How does a small protein grip a surface where greasy and charged side chains lie side by side? The target, a YozE SAM-like domain-containing protein from Virgibacillus, presents aromatic rings and leucines on its helices, positive charges nearby, and a loop at its N-terminus. A binder must cover the nonpolar parts while leaving the polar groups a partner or access to water.

The target sequence: MVIKNSATLSRDYFQSYFKLRMNTLGCSLDEARDQTYEKFFGENEERFGKATYVHFLEAYEEMSEEIDKR

The starting design, a 90-residue minibinder: GEEELLEESYGDVKEAIRELLPDEIIAETYAELFAAILKAEDEEKREEYALQLMGLIRDVVVEFFGDDEEKEEEFARLFRKIKRFVKRAH

In silico complex, binder last:
């Protein structure tokens, strides 16, 4: 089995992932961000490529802004 | 055994997730989400969340493996297993 080297998870992926975690685990957006960072990026922020880490940050910032606009 | 189907079925789903996905950390997080989904009391919510989980899993499979036919078949088997498990849990 060969894993593609440059796979990139999108901003939409992380937004959906955060929402699912919040809905099923009852955590806050900030908790979802911290848990995701620790598991996916804590040892190496480039584990899934630099773009993936940027998308993770963008997803958090976008959802955080939506919450603040209330 | 049949009498311990729930515990073995959860272990089977967890293992199928690990075999399908390219990374153990990702697979472990999805196994945790699956367990949390099973605890939801509302059948419609369990089904809704399970579909969302499978969408996330498919996104990873497509991004890491592309149009790999073997991986698509593995995903389809996992999807059927999860749907059956979610409906049975109530």
């Amino acid at each position: 089995m060969v894993i593609k080297n440059s796979a990139t998870l999108s901003r939409d992926y992380f937004q959906s992932y955060f929402k699912l975690r919040m809905n099923t685990l009852g955590c806050s957006l900030d908790e979802a961000r911290d848990q995701t960072y620790e598991k996916f990026f804590g040892e190496n922020e480039e584990r899934f490529g630099k773009a993936t880490y940027v998308h993770f940050l963008e997803a958090y910032e976008e959802m955080s802004e939506e919450i603040d606009k209330r | 055994g049949e009498e311990e189907l729930l515990e073995e079925s959860y272990g089977d789903v967890k293992e199928a997730i690990r075999e399908l996905l390219p990374d153990e950390i990702i697979a472990e997080t999805y196994a945790e989400l699956f367990a949390a989904i099973l605890k939801a009391e509302d059948e419609e919510k369990r089904e809704e969340y399970a579909l969302q989980l499978m969408g996330l899993i498919r996104d990873v499979v497509v991004e890491f493996f592309g149009d790999d036919e073997e991986k698509e078949e593995e995903f389809a088997r996992l999807f059927r297993k999860i749907k059956r498990f979610v409906k049975r849990a109530h």

All structures and changes in binding here are computed, with none measured at the bench. Each candidate makes substitutions in the incumbent, the best binder so far, and is compared with it.

Is predicted binding preserved, improved or reduced by A35G, at a position in the binder's second helix with no steady target contact? Preserved. Glycine makes no contact either, so the methyl group seems dispensable. The starting design remains the incumbent.

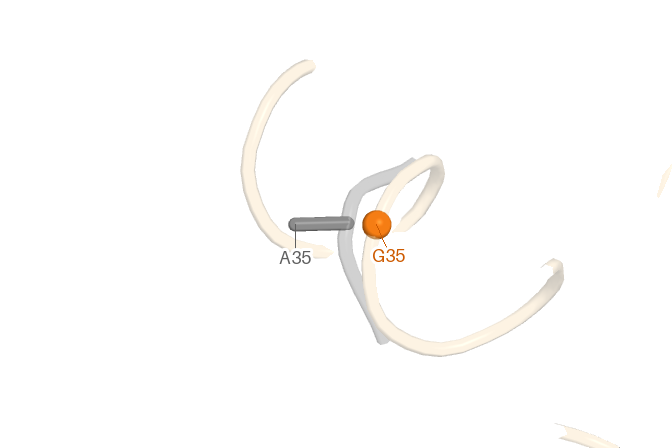
A35G, with no target residue near enough to draw; close-ups show old side chains in gray, new ones in orange and target residues in blue. Each close-up shows one of several predicted models, with close polar atoms joined by dashes; the discussion ignores those that don't recur across predictions.

Is binding gained or lost with K71A, where the fourth-helix lysine rests against the target's Met1? Neither, by prediction. Alanine still touches Met1, and the binder's Phe65 and Glu70 pick up the target's Val2 and Met1, respectively, without evident benefit. The lysine stays.

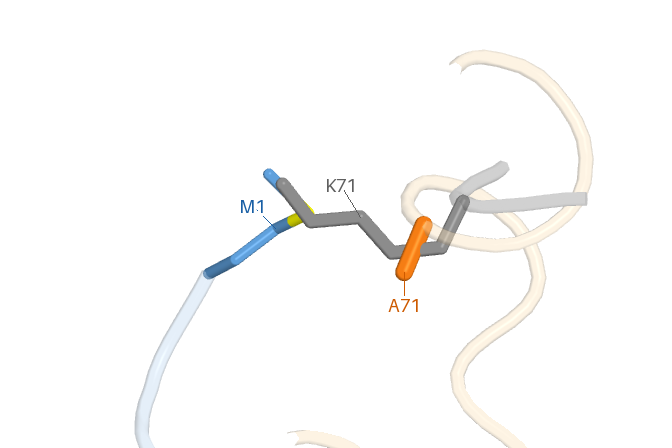
K71A beside the target's Met1.

Is E63V positive, negative or null for affinity, given that this third-helix glutamate lies against the target's Thr8 and Leu9? Null, the prediction suggests. Valine keeps both and adds Ala7, which the binder's Phe64 loses, so the charge appears unnecessary.

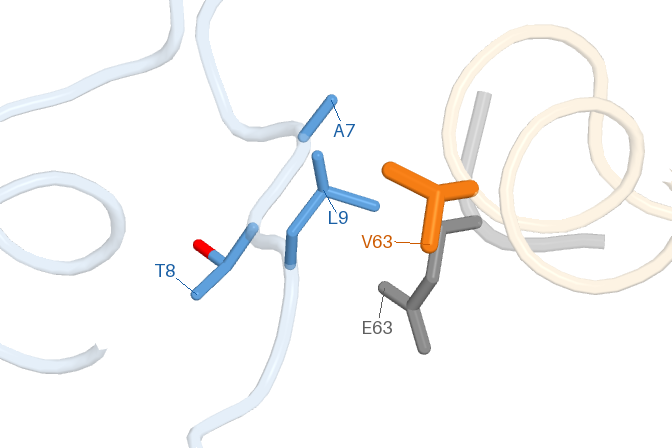
E63V with the target's Ala7, Thr8 and Leu9.

How does binding respond to L33Y, which replaces a second-helix leucine nestled against the target's Tyr17, Arg21 and Leu25? It is predicted to fall sharply. No reliable bound arrangement emerges, so the new contacts are unknown. The bulky, rigid ring may simply not fit.

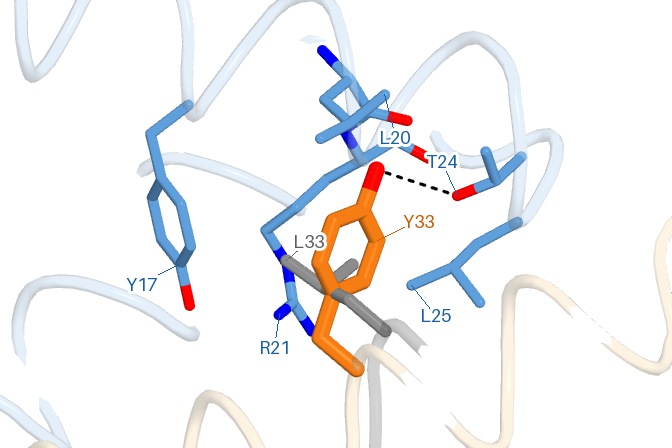
L33Y among the target's Tyr17, Leu20, Arg21, Thr24 and Leu25.

Does D23Q gain or lose binding, when this loop aspartate pairs with the target's Arg47 and touches Phe48? Neither, as modelled. Glutamine keeps Phe48 but gives up the salt bridge, which may be worth little if water competes for both charges.

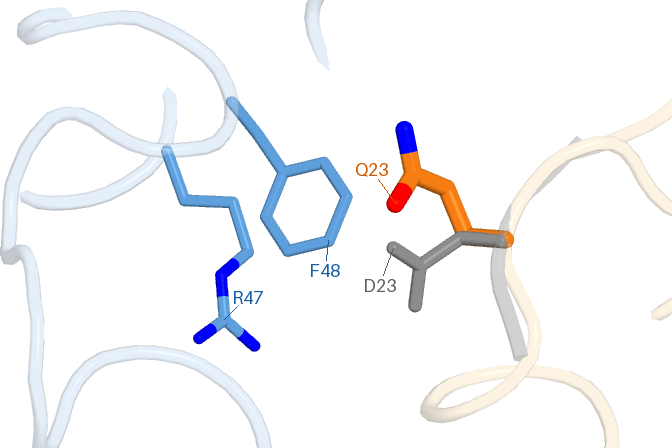
D23Q near the target's Arg47 and Phe48.

How does I26L rate for affinity, at a second-helix position that meets the target's Phe40 and Phe48? Positive, according to the prediction. Leucine touches the same rings, and the binder's Ile25 now reaches Phe40 too. Moving the branch away from the backbone probably gives a better fit. This candidate becomes the incumbent.

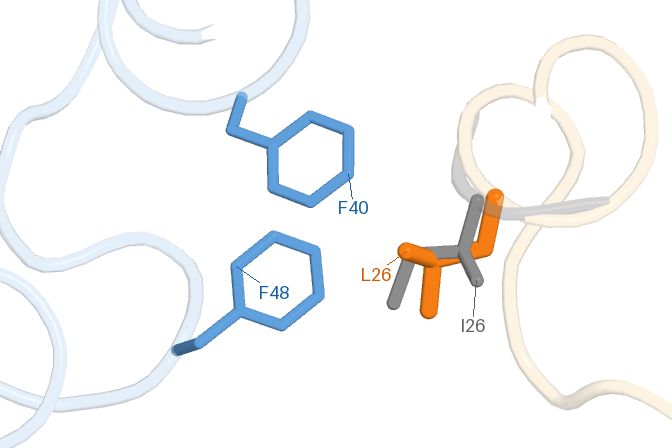
I26L against the target's Phe40 and Phe48.

Is binding preserved, improved or reduced by T29I/Y49L/F64L? In the incumbent, Thr29 touches the target's Tyr17 and Phe40; third-helix Tyr49 covers Leu20, Asn23 and Thr24; and Phe64 meets Ala7 and Phe48. Predicted binding is preserved. Ile29 adds Lys39, Leu49 loses Asn23, Leu64 loses Phe48, and the binder's Asp23 and Ile25 shed contacts. Opposing effects could be cancelling, and none of the three is kept.

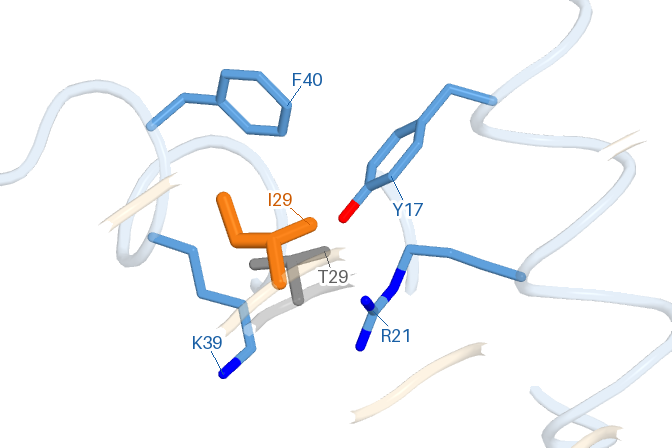
T29I with the target's Tyr17, Arg21, Lys39 and Phe40.

Is binding gained or lost with T29S/Y30M/A36G, all in the second helix? Thr29 sits against the target's Tyr17 and Phe40, Tyr30 hydrogen-bonds to Tyr13 and touches Tyr17, and Ala36 meets Thr24 and Leu25. A gain is predicted. Ser29 keeps its partners, Met30 retains only Tyr17, and Gly36 just grazes its neighbours. The binder's Glu32 and Leu33 newly reach the target's Leu25 and Leu20, respectively. Smaller side chains may let the helix settle closer, though no single substitution can be credited. All three enter the incumbent.

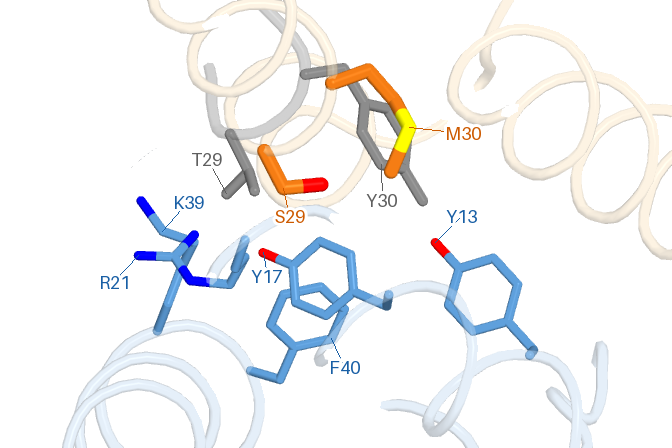
T29S/Y30M with the target's Tyr13, Tyr17, Arg21, Lys39 and Phe40.

Is I37N positive, negative or null, where the second-helix isoleucine leans on the target's Thr24? Negative, the prediction says. Asparagine hardly reaches Thr24, and a polar amide is probably a poor replacement for hydrocarbon here. The isoleucine stays.

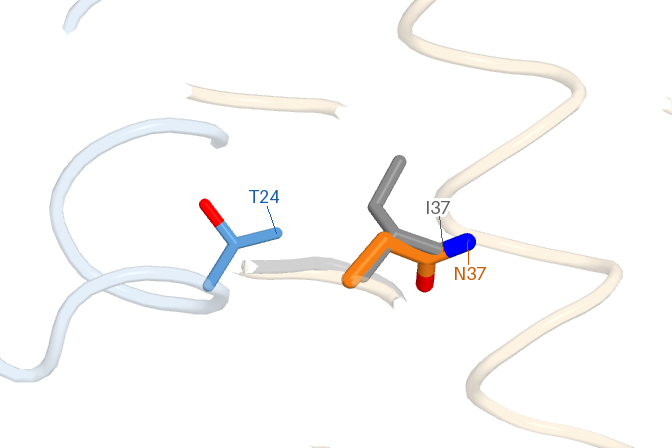
I37N beside the target's Thr24.

What happens to binding with A40R, at a binder loop position lacking any steady target contact? It is expected to hold level. Arginine only brushes the target's Asn23, apparently too lightly to matter.

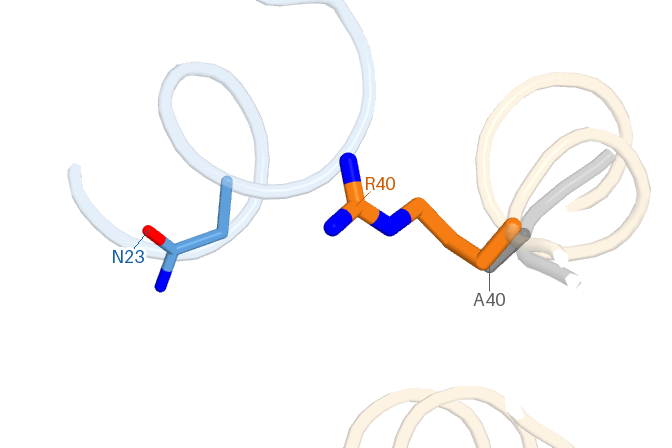
A40R near the target's Asn23.

Does I25T gain or lose binding, given that this second-helix isoleucine touches the target's Lys39, Phe40 and Arg47? Neither, in the computed comparison. Threonine drops Arg47 but keeps the other two, suggesting that a smaller, partly polar side chain suffices.

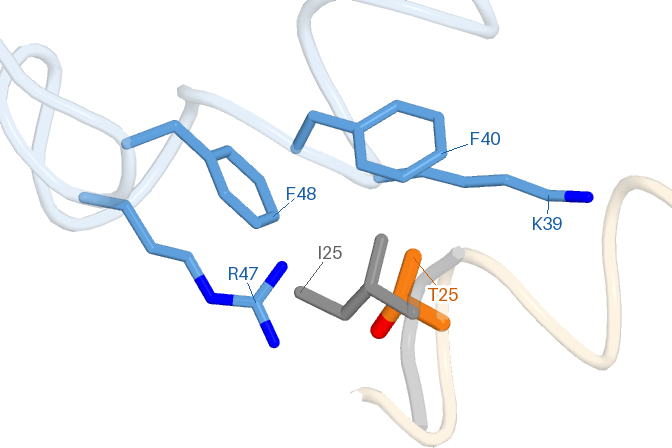
I25T with the target's Lys39, Phe40, Arg47 and Phe48.

How does L56F rate, when this third-helix leucine lies against the target's Tyr13, Ser16 and Tyr17? Strongly negative for predicted affinity. Phenylalanine trades Tyr13 for Leu20, while the binder's Ile37 loses the target's Thr24 and its Gln52 loses Leu20. The larger ring probably wedges the surfaces apart, and the leucine is retained.

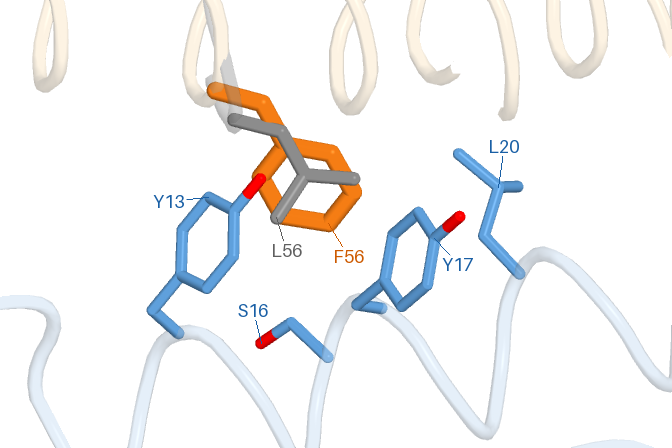
L56F among the target's Tyr13, Ser16, Tyr17 and Leu20.

Is binding preserved, improved or reduced by E63Q? The glutamate now touches the target's Ala7 and Thr8 and forms backbone-mediated hydrogen bonds with Lys4 and Thr8. Preserved, by prediction. Glutamine keeps only the Thr8 interactions. As with valine earlier, losing the charge seems harmless.

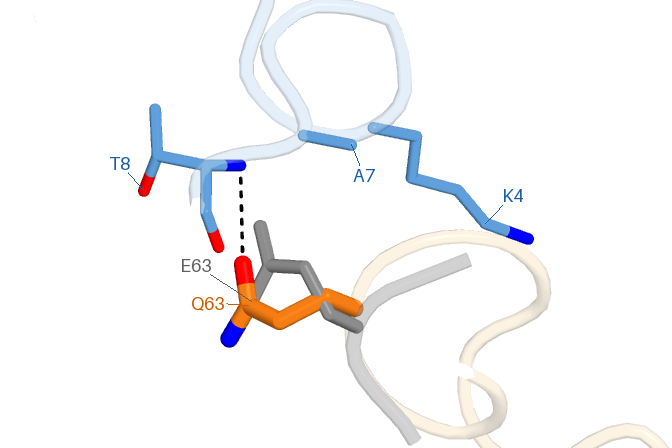
E63Q near the target's Lys4, Ala7 and Thr8.

Is binding gained or lost with F64E, where the ring now touches only the target's Ala7? The prediction is unchanged. Glutamate also touches Ala7 and hydrogen-bonds to its backbone, while the binder's Glu63 loses its bond to Lys4. This spot apparently accepts polar and nonpolar groups alike.

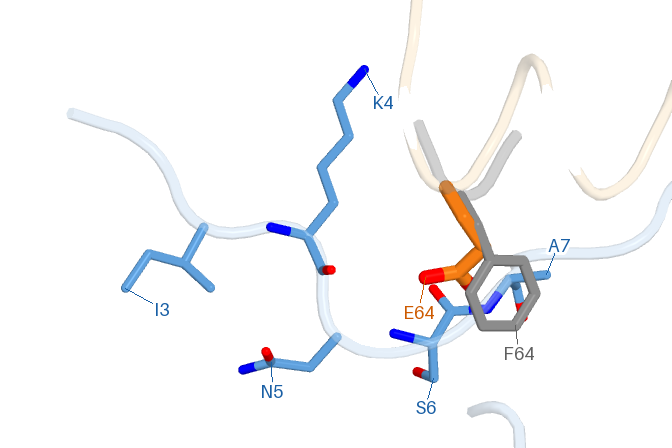
F64E along the target's loop from Ile3 to Ala7.

Is K71A positive, negative or null in the present incumbent, whose Lys71 has no steady target contact? Positive, as computed. Alanine touches the target's Met1, the binder's Glu70 hydrogen-bonds to that residue's backbone, and Phe65 reaches Val2. A backbone hydrogen bond to Lys4 now comes from Phe64 instead of Glu63. Removing the lysine may let the target's N-terminus lie closer, but the same substitution was neutral earlier with similar packing, so the contacts do not fully explain the gain. It joins the incumbent.

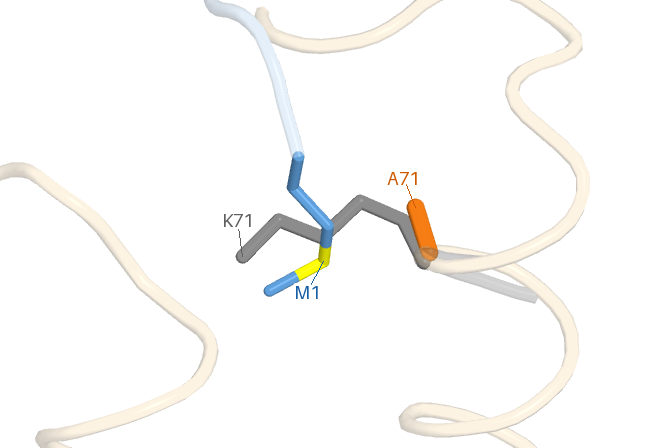
K71A with the target's Met1.

How does binding fare with L26V/L33E/Q52Y? Leu26 touches the target's Phe40 and Phe48; Leu33 meets Tyr17, Leu20 and Arg21; and third-helix Gln52 rests on Leu20. It is predicted to drop steeply. Val26 loses Phe40, although Glu33 adds a salt bridge to Arg21 and a hydrogen bond to Thr24, and Tyr52 adds Ser16 and Lys19. Burying a carboxylate and thinning the packing could outweigh those additions, but the three effects cannot be separated. The incumbent stands.

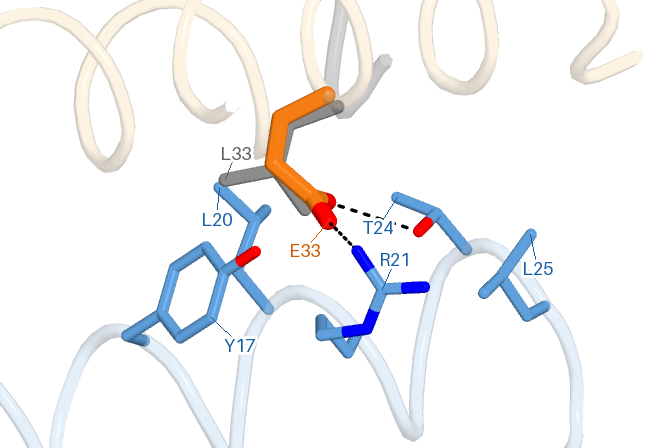
L33E among the target's Tyr17, Leu20, Arg21, Thr24 and Leu25.

The best design overall carries I26L/T29S/Y30M/A36G/K71A and is predicted to bind far better than the start, with a confidently modelled interface.

Its sequence: GEEELLEESYGDVKEAIRELLPDEILAESMAELFAGILKAEDEEKREEYALQLMGLIRDVVVEFFGDDEEAEEEFARLFRKIKRFVKRAH

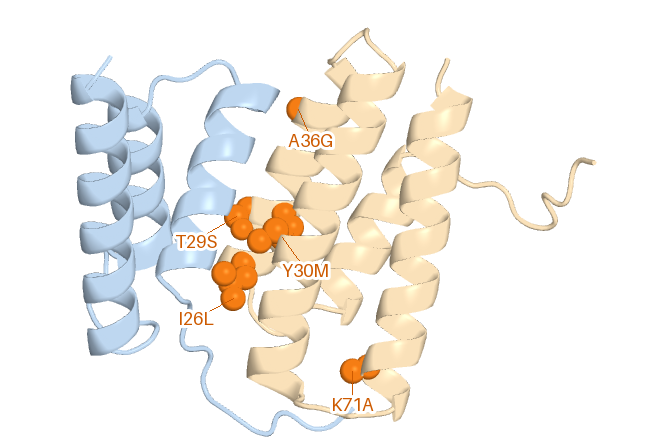
The final complex, with the target pale blue, the binder pale orange and side chains that differ from the start as orange spheres.

What, then, does this target want? The predictions favor medium-sized aliphatic side chains on its helical face: binder Leu33 against Tyr17, Leu20 and Arg21, Leu56 against Tyr13, Ser16 and Tyr17, Ile37 against Thr24, and Leu26 against Phe40 and Phe48. They also favor binder Ser29, Met30 and Gly36 as a set and, in that setting, a small alanine at 71 beside the target's Met1. Binder positions 23, 25, 35, 40, 63 and 64 tolerate the replacements tried. The things to avoid are aromatic rings at 33 or 56, a polar amide at 37 and, less certainly, a charge at 33, even one that finds a partner.